Interviewer: What kind of surface does the binder cover on this target, a Fis family transcriptional regulator from Caballeronia? The sequence may be only one domain of the protein, and the binder is a minibinder of 63 residues.
Target: MGLQSRLAFEAVLHGKASRRDVLGVVQATLLTGFITEAGHGLLELGFIRQVEDEVLSILHSGEKDATWEFSEALLTSLRQIINEHDRQLRETRLGIVIAAVQKLDRRIASSSSKLSAA
Starting binder: SSRLLEIARTVWKQLQSAKNDEERERVVRSFLRRNGFPHVPEKTYGPIAVFLIKIAIALRFER

This is the structural model for those sequences.
């Protein structure tokens, strides 16, 4: 179900995004990229990767000052990705979707826990 | 709610343990049946699974 990703995107569109909304958009973009990489996408992978870099940059910079600003061009790109995300979840067999989410889970784990040198 | 979070974490563990799509489909179907939706089409299992997993993953970020 892509409703939460769409709601997060709508919050971003209206300039009312929390960190959790921005994170939801980042996760949707990354998951779209993983499913596309697995051969199940209609958007160019390079396009998705560029958007990933942009939204990750916004997430990281916004954590310093709690400000998340998205350009009009980026918002247009994100709309395409959110639409593709919805299509992918409906049309891609479950094993591929789950494998992509496992990659997302690993990406999240590596971004938060690996800094501790434990 | 904390009950939905516990359900989401359980479903995520079950989906990761599943060996094939039939087992993954059973996990989602069992969740849907227990929650009053026994006739949901299989084409919606992807969105449902991701919805539950995002709940389970999102709360890990709060720590």
């Amino acid at each position: 179900m892509g409703l939460q990703s769409r709601l997060a995107f709508e919050a971003v569109l209206h300039g009312k995004a929390s960190r959790r909304d921005v994170l939801g958009v980042v996760q949707a973009t990354l998951l779209t990229g993983f499913i596309t990489e697995a051969g199940h996408g209609l958007l160019e992978l390079g396009f998705i990767r560029q958007v990933e870099d942009e939204v990750l940059s916004i997430l990281h910079s916004g954590e310093k000052d709690a400000t998340w600003e998205f350009s009009e061009a980026l918002l247009t790109s994100l709309r395409q990705i959110i639409n593709e995300h919805d299509r992918q979840l409906r049309e891609t067999r479950l094993g591929i979707v789950i494998a992509a989410v496992q990659k997302l889970d690993r990406r999240i784990a590596s971004s938060s826990s690996k800094l501790s040198a434990a | 709610s904390s009950r939905l979070l516990e359900i989401a974490r359980t479903v995520w563990k079950q989906l990761q343990s599943a060996k094939n799509d039939e087992e993954r489909e059973r996990v989602v179907r069992s969740f849907l049946r227990r929650n009053g939706f026994p006739h949901v089409p299989e084409k919606t299992y992807g969105p449902i699974a991701v919805f539950l997993i995002k709940i389970a993953i999102a709360l890990r970020f709060e720590r």

Designer: It covers a mostly helical surface, greasy in the middle and dotted with charged and polar groups. The target's L89, L94, I98, V101 and I108 supply much of the grease, while its R20, R93, Q102 and D105 offer charge or hydrogen bonds. In the starting design, binder helix 1 lays W12 against V101, Q102 and D105, and L15 against I98. On helix 2, D21 forms a salt bridge with R93 and a hydrogen bond to the backbone of G95. Helix 3 adds V50 against L89, I53 against V101, and R60 in a salt bridge with D105. All of this is computed: a structure prediction model supplies the poses and the judgement of each interface, and nothing has been measured at the bench. Whether any of these designs binds is unknown.

Interviewer: Start with A58I, on helix 3 of the binder. What does the larger side chain do?

Designer: The A58I mutant is a poorer predicted binder than the starting design, which stays the baseline. A58 has no lasting contact with the target. I58 reaches a little further, but only grazes the target's Q4, R20 and Q27. Those are polar or charged neighbours, so a bulky greasy side chain probably gains little there.

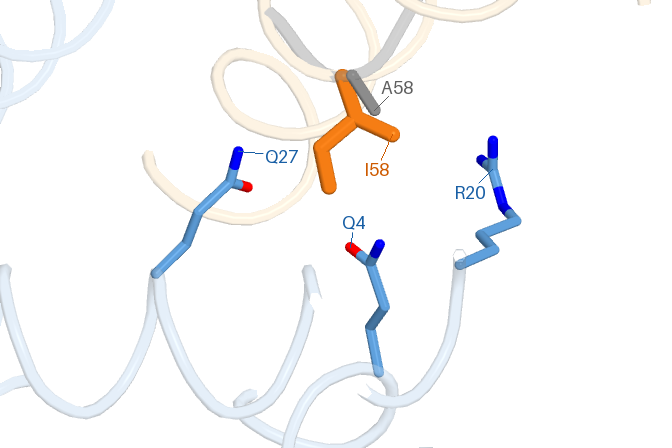
Close-up of A58I near the target's Q4, R20 and Q27, with the old side chain in gray, the new one in orange and the target's residues in blue. Each close-up shows one of several predicted models, with close polar atoms joined by dashes; the text counts only contacts that most of the models share.

Interviewer: K43I is also on helix 3, and it trades a positive charge for a greasy branched side chain. How does it fare?

Designer: It is predicted to be strongly deleterious, so K43 stays. In the baseline, K43 only brushes the target's L89 and R90. With I43 the model no longer settles on a reliable pose, so there are no new contacts to interpret. The light contacts of the lysine don't explain so large a drop.

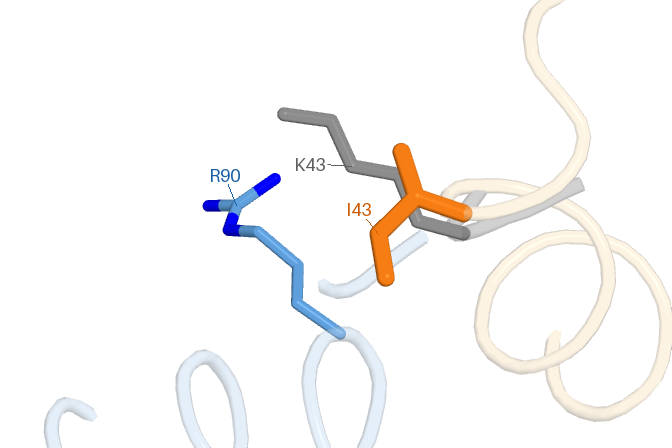
Close-up of K43I laid onto the earlier design's pose, with the target's R90.

Interviewer: The next mutant carries two substitutions, L15R on helix 1 and Y45R on helix 3. Both bring in arginine. What is the outcome?

Designer: The double mutant is expected to be a much weaker binder, and neither change is kept. L15 packs against the target's I98, and Y45 lightly touches L94. Placing a charge beside those greasy residues is a likely problem. The model has no trustworthy placement for the mutant, though, and the pair can't tell us which arginine does more harm.

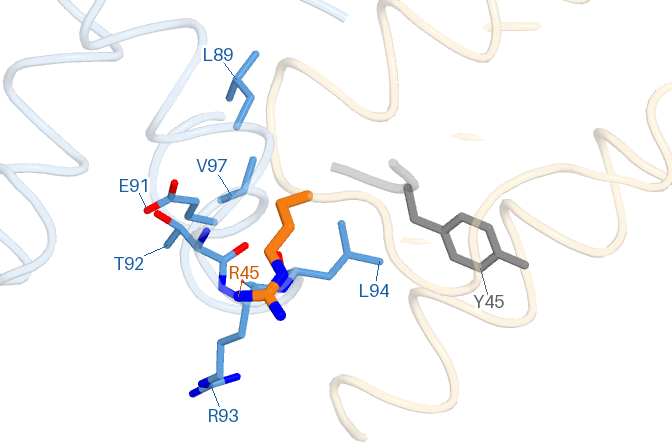
Close-up of Y45R laid onto the earlier design's pose, with the target's L89, E91, T92, R93, L94 and V97.

Interviewer: What about D21W, on helix 2? That replaces a small acid with a large aromatic.

Designer: The modelled interaction gets far weaker, and the baseline keeps D21. The aspartate has two jobs: a salt bridge with the target's R93 and a hydrogen bond to the backbone of G95. Tryptophan has no negative charge to offer the arginine, which is a reasonable explanation for the loss. Its bulk could matter too, and the mutant's pose is too uncertain to separate the two.

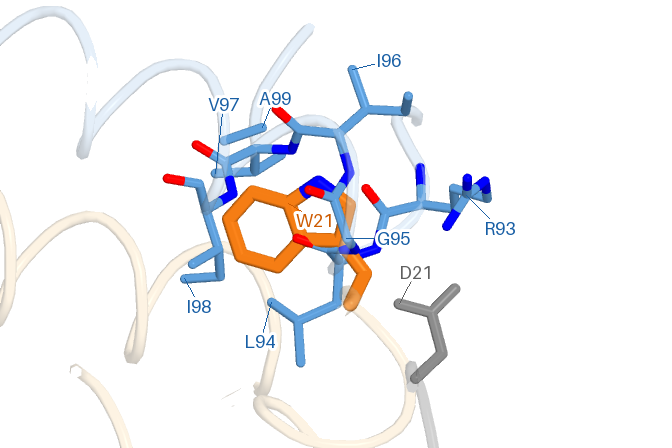
Close-up of D21W laid onto the earlier design's pose, with target residues R93 to A99.

Interviewer: On helix 1, W12Y swaps one aromatic for a smaller one. Does that matter?

Designer: Yes, this mutant outperforms the baseline in silico, and W12Y is carried forward. W12 packs on the target's V101, Q102 and D105. Y12 gives up V101 but keeps the other two and adds a hydrogen bond to D105. An aromatic ring with a polar hydroxyl plausibly suits this mixed patch better. There are shifts elsewhere as well: V50 now reaches V101 and I53 reaches I98, while K54 loses its hydrogen bond to S5 and F61 loses L23.

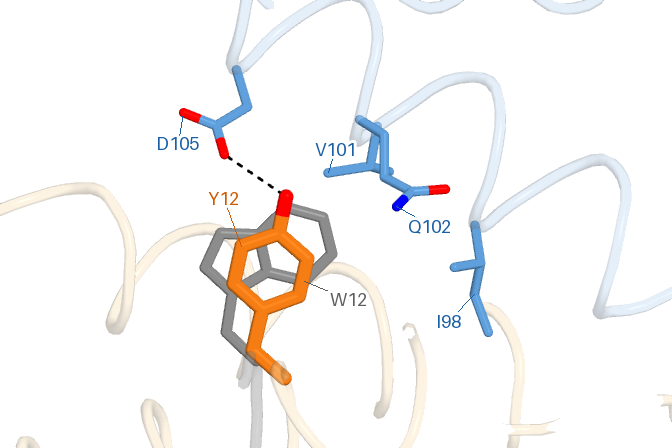
Close-up of W12Y with the target's I98, V101, Q102 and D105.

Interviewer: With Y12 in the baseline, take Y45G on helix 3. It removes the whole side chain. What follows?

Designer: A steep predicted loss, so Y45 remains. The tyrosine makes only slight contact with the target's L94, and the model can't place the glycine mutant with any certainty. Such a small contact is unlikely to account for the whole effect. Glycine tends to loosen helices, so part of the cost may lie within the binder itself.

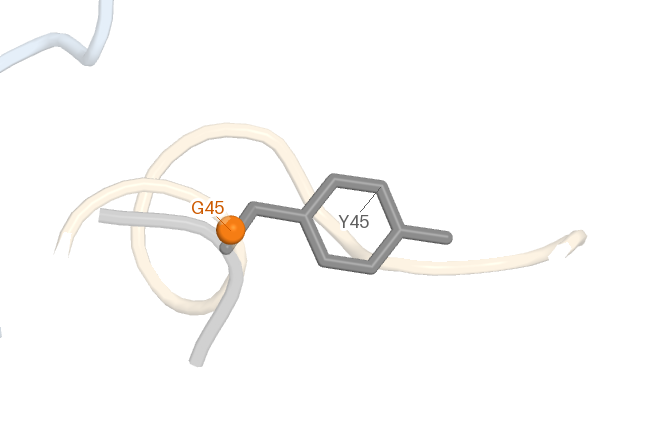
Close-up of Y45G, where no target residue is near enough to be drawn.

Interviewer: D21V returns to helix 2 with a side chain much closer in size to aspartate. Is it any better tolerated?

Designer: No, D21V is predicted to be severely deleterious, and D21 is retained. The baseline aspartate still pairs with the target's R93 and hydrogen-bonds to the backbone of G95. Valine is similar in size but can do neither. Since D21W fails as well, the lost charge and polarity look like a better explanation than size alone. Here too, the mutant's own contacts can't be read, because its pose is unreliable.

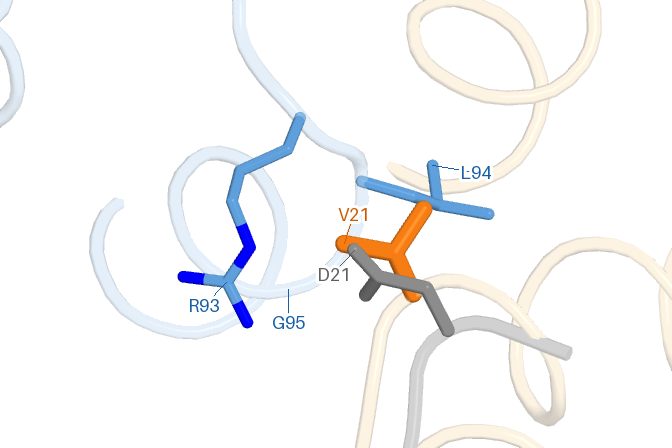
Close-up of D21V laid onto the earlier design's pose, with the target's R93, L94 and G95.

Interviewer: Y12R puts a positive charge near the target's D105. Does opposite charge pay off at that spot?

Designer: Not according to the model: the mutant is a far poorer predicted binder, and Y12 stays. The tyrosine packs on Q102 and D105 and hydrogen-bonds to D105. Arginine could in principle attract D105, but it has no aromatic ring, and that loss may be what counts. No dependable pose emerges to show where R12 would go.

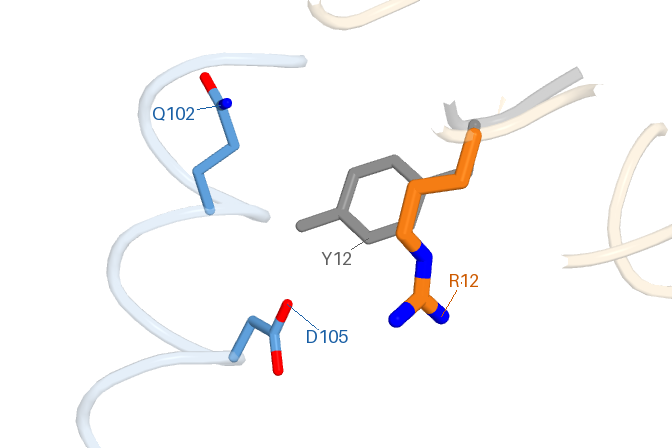
Close-up of Y12R laid onto the earlier design's pose, with the target's Q102 and D105.

Interviewer: R24 on helix 2 sits close to the target's R93, two like charges together. What does R24L do?

Designer: It underperforms the baseline in silico, so R24 is kept despite the like charge. R24 packs on the target's L94, G95 and I98. L24 holds on to L94 and I98 but loses G95. Nearby, A49 gains I98 while V50 loses L89. The arginine's longer side chain may give broader cover, though these modest shifts don't fully explain the result.

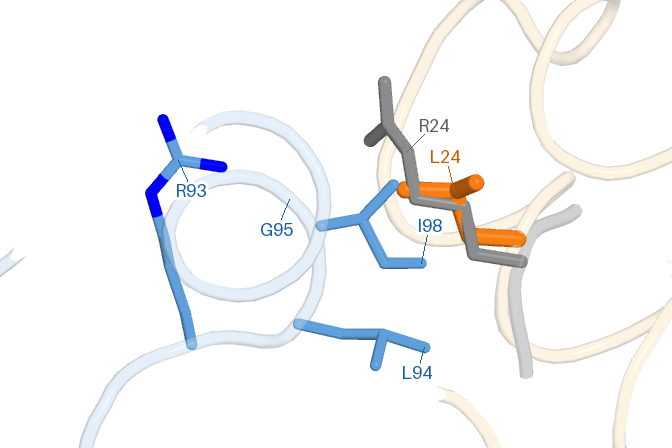
Close-up of R24L with the target's R93, L94, G95 and I98.

Interviewer: P47A, on helix 3, replaces a rigid residue with a small, simple one. What is the prediction?

Designer: The modelled interaction gets stronger, and P47A joins W12Y in the new baseline. A47 touches the same target residues as P47 did, M1 and L89, so its direct contacts don't account for the gain. Alanine generally suits a helix better than proline, which may help helix 3 hold its shape. F61 also packs on L23 again.

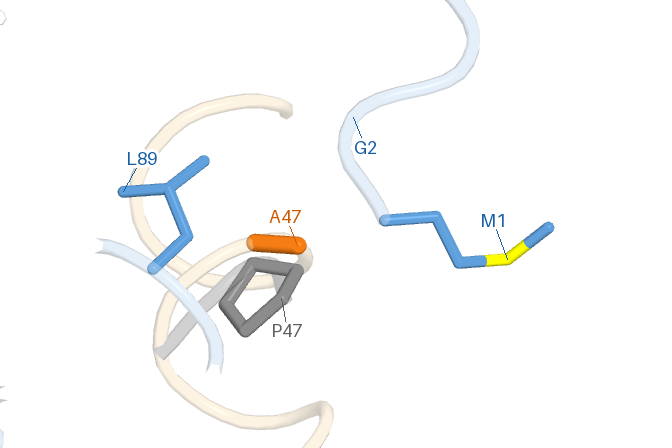
Close-up of P47A with the target's M1, G2 and L89.

Interviewer: Another pair: L15N on helix 1 with I57L on helix 3. How does this mutant compare?

Designer: It is expected to be a much weaker binder, and both original residues stay. L15 packs on the target's I98, and I57 packs on D105. Asparagine is polar and a poor match for the greasy I98, so L15N is a plausible culprit. I57L keeps the greasy character and changes only the shape, but it isn't tested alone, so its share is unknown. The model offers no firm pose for the pair.

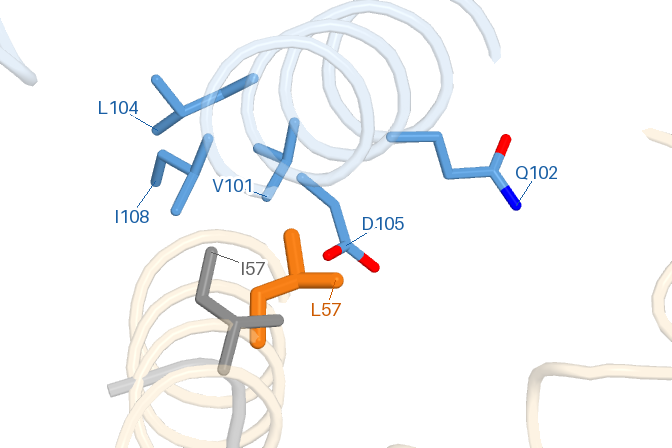
Close-up of I57L laid onto the earlier design's pose, with the target's V101, Q102, L104, D105 and I108.

Interviewer: V50I on helix 3 adds a single carbon to a greasy side chain. Is that a small matter?

Designer: The model treats it as a large one: V50I is predicted to be highly deleterious, and V50 remains. The valine packs on the target's L89 and V101. Isoleucine is just as greasy, so polarity can't be the reason. The likeliest explanation is a lack of room for the extra carbon, but without a settled pose for the mutant that is only an inference.

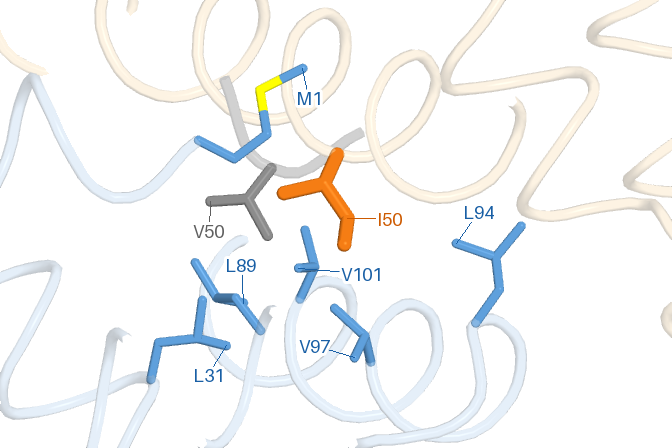
Close-up of V50I with the target's M1, L31, L89, L94, V97 and V101.

Interviewer: R60K keeps the positive charge on helix 3 and changes the group that carries it. Any effect?

Designer: None to speak of: it is predicted to be neutral, and the baseline keeps R60. Both side chains form a salt bridge with the target's D105. The positive charge therefore seems to matter more than which basic residue supplies it.

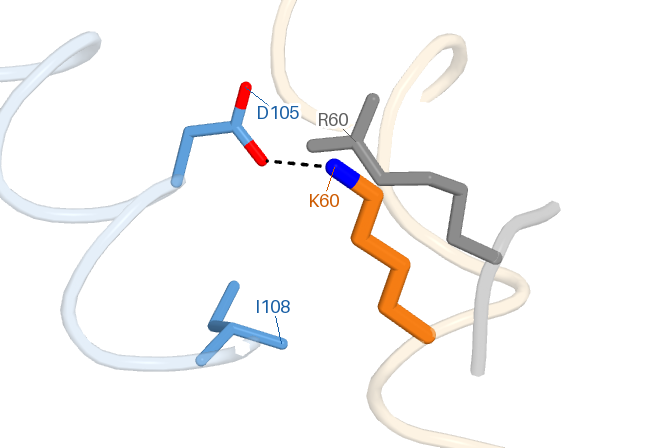
Close-up of R60K with the target's D105 and I108.

Interviewer: K54R makes the opposite exchange, lysine to arginine, also on helix 3. What happens there?

Designer: This mutant performs about as well as the baseline in silico, so K54 is left in place. K54 packs on the target's Q27. R54 forms hydrogen bonds to S5, Q27 and the backbone of G24, and V50 picks up L31. Against that, F61 loses L23. More hydrogen bonds bring no predicted gain, perhaps because changes elsewhere offset them.

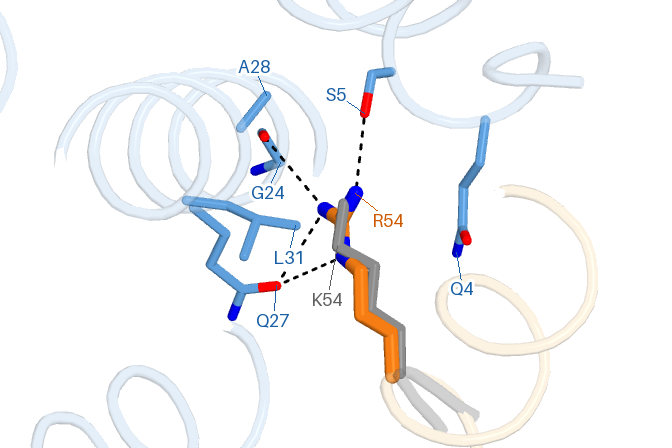
Close-up of K54R with the target's Q4, S5, G24, Q27, A28 and L31.

Interviewer: Consider Q16G on helix 1 together with E25V on helix 2. What does the pair do?

Designer: The modelled interaction becomes much weaker, and neither substitution is adopted. The direct contacts hardly change. Residue 16 skims the target's Q102 before and after, and residue 25 does the same with L94. F61 loses L23, which seems too little to explain the size of the drop. Glycine may loosen helix 1, but the pair doesn't show which substitution is responsible.

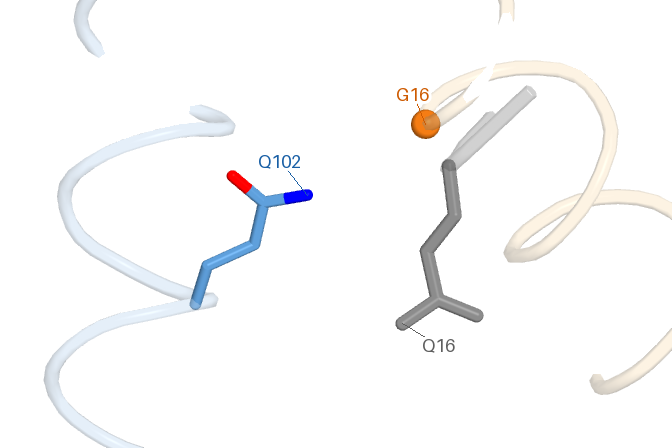
Close-up of Q16G with the target's Q102.

Interviewer: F51D and F61Y come together, both on helix 3 and both making a phenylalanine position more polar. Better or worse?

Designer: Better: the double mutant is a stronger predicted binder, and both substitutions enter the baseline. F51 only grazes the target's Q4, whereas D51 packs on Q4 and hydrogen-bonds to the backbone of L3. F61 packs on L23, I108 and L115. Y61 keeps I108, trades the two leucines for A109 and S116, and hydrogen-bonds to the backbone of A109. Added polarity with new hydrogen bonds is a sensible reading, but the credit can't be divided between the two.

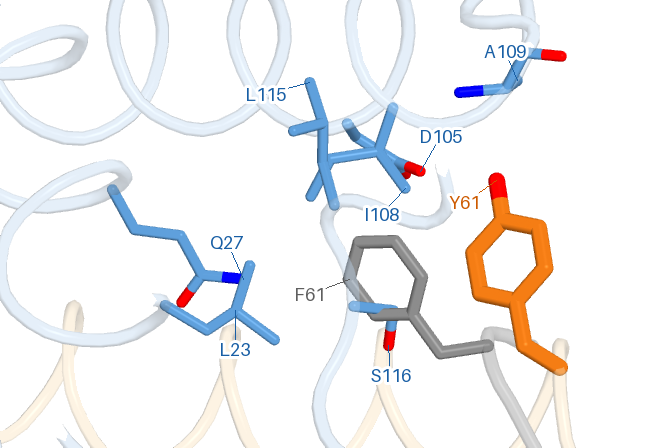
Close-up of F61Y with the target's L23, Q27, D105, I108, A109, L115 and S116.

Interviewer: Q16R revisits helix 1, this time with a long, charged side chain. What does the model say?

Designer: It calls the substitution neutral, so Q16 stays. Like the glutamine, R16 only skims the target's Q102. Y61 loses its hydrogen bond to the backbone of A109, yet the overall prediction barely moves. The side chain at 16 seems to face too little of the target for this exchange to matter.

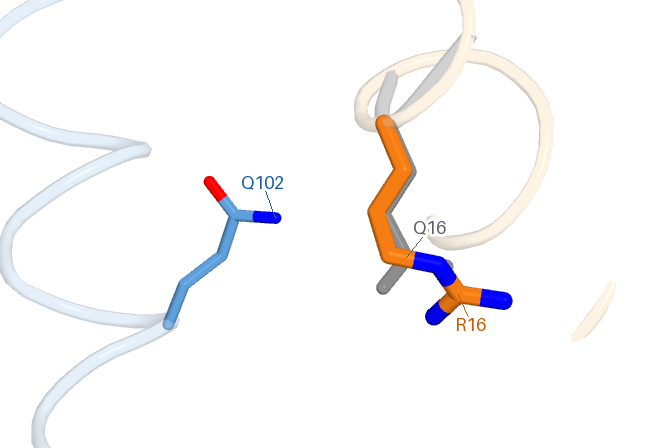
Close-up of Q16R with the target's Q102.

Interviewer: Where does the baseline stand once all the mutants are compared?

Designer: The overall best carries W12Y, P47A, F51D and F61Y, and it is predicted to be a far stronger binder than the starting design. The model is confident in its interface.
Final design: SSRLLEIARTVYKQLQSAKNDEERERVVRSFLRRNGFPHVPEKTYGAIAVDLIKIAIALRYER

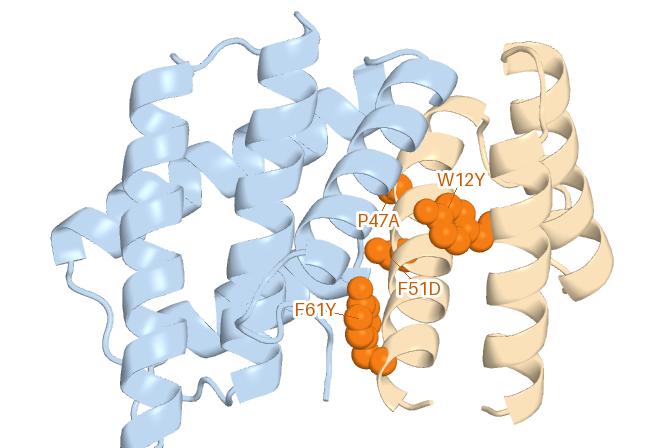
The whole final complex, with the target in pale blue, the binder in pale orange, and the side chains that differ from the start as orange spheres.

Interviewer: So what does this target want from a binder?

Designer: The predictions favor a greasy core with well-placed polar groups around it. Position 21 needs an acid: D21 serves the target's R93 and the backbone of G95, and neither tryptophan nor valine replaces it. Position 12 favors an aromatic, with tyrosine ahead of tryptophan and arginine far behind. Position 60 wants a positive charge to meet D105, and arginine and lysine serve equally well. At 54, either basic residue is also fine.

The greasy contacts are particular about fit. V50 sits against L31, L89 and V101, and even isoleucine is predicted to be too much. L15 faces I98 and probably needs to stay greasy, though both polar replacements were tried alongside other substitutions. At 24, arginine is favored over leucine even with R93 close by.

On helix 3, alanine is preferred to proline at 47 and to isoleucine at 58. Aspartate at 51 and tyrosine at 61 look favorable as a pair, with their separate shares unknown. K43 and Y45 touch the target only lightly, yet the model penalizes K43I and Y45G heavily, so a weak contact is no guarantee that a position is free to change. Position 16 accepts glutamine or arginine, while the glycine result is clouded by E25V.

What to avoid, then, is removing the acid at 21, enlarging V50, or putting glycine at 45. It is also risky to put polar or charged groups against I98.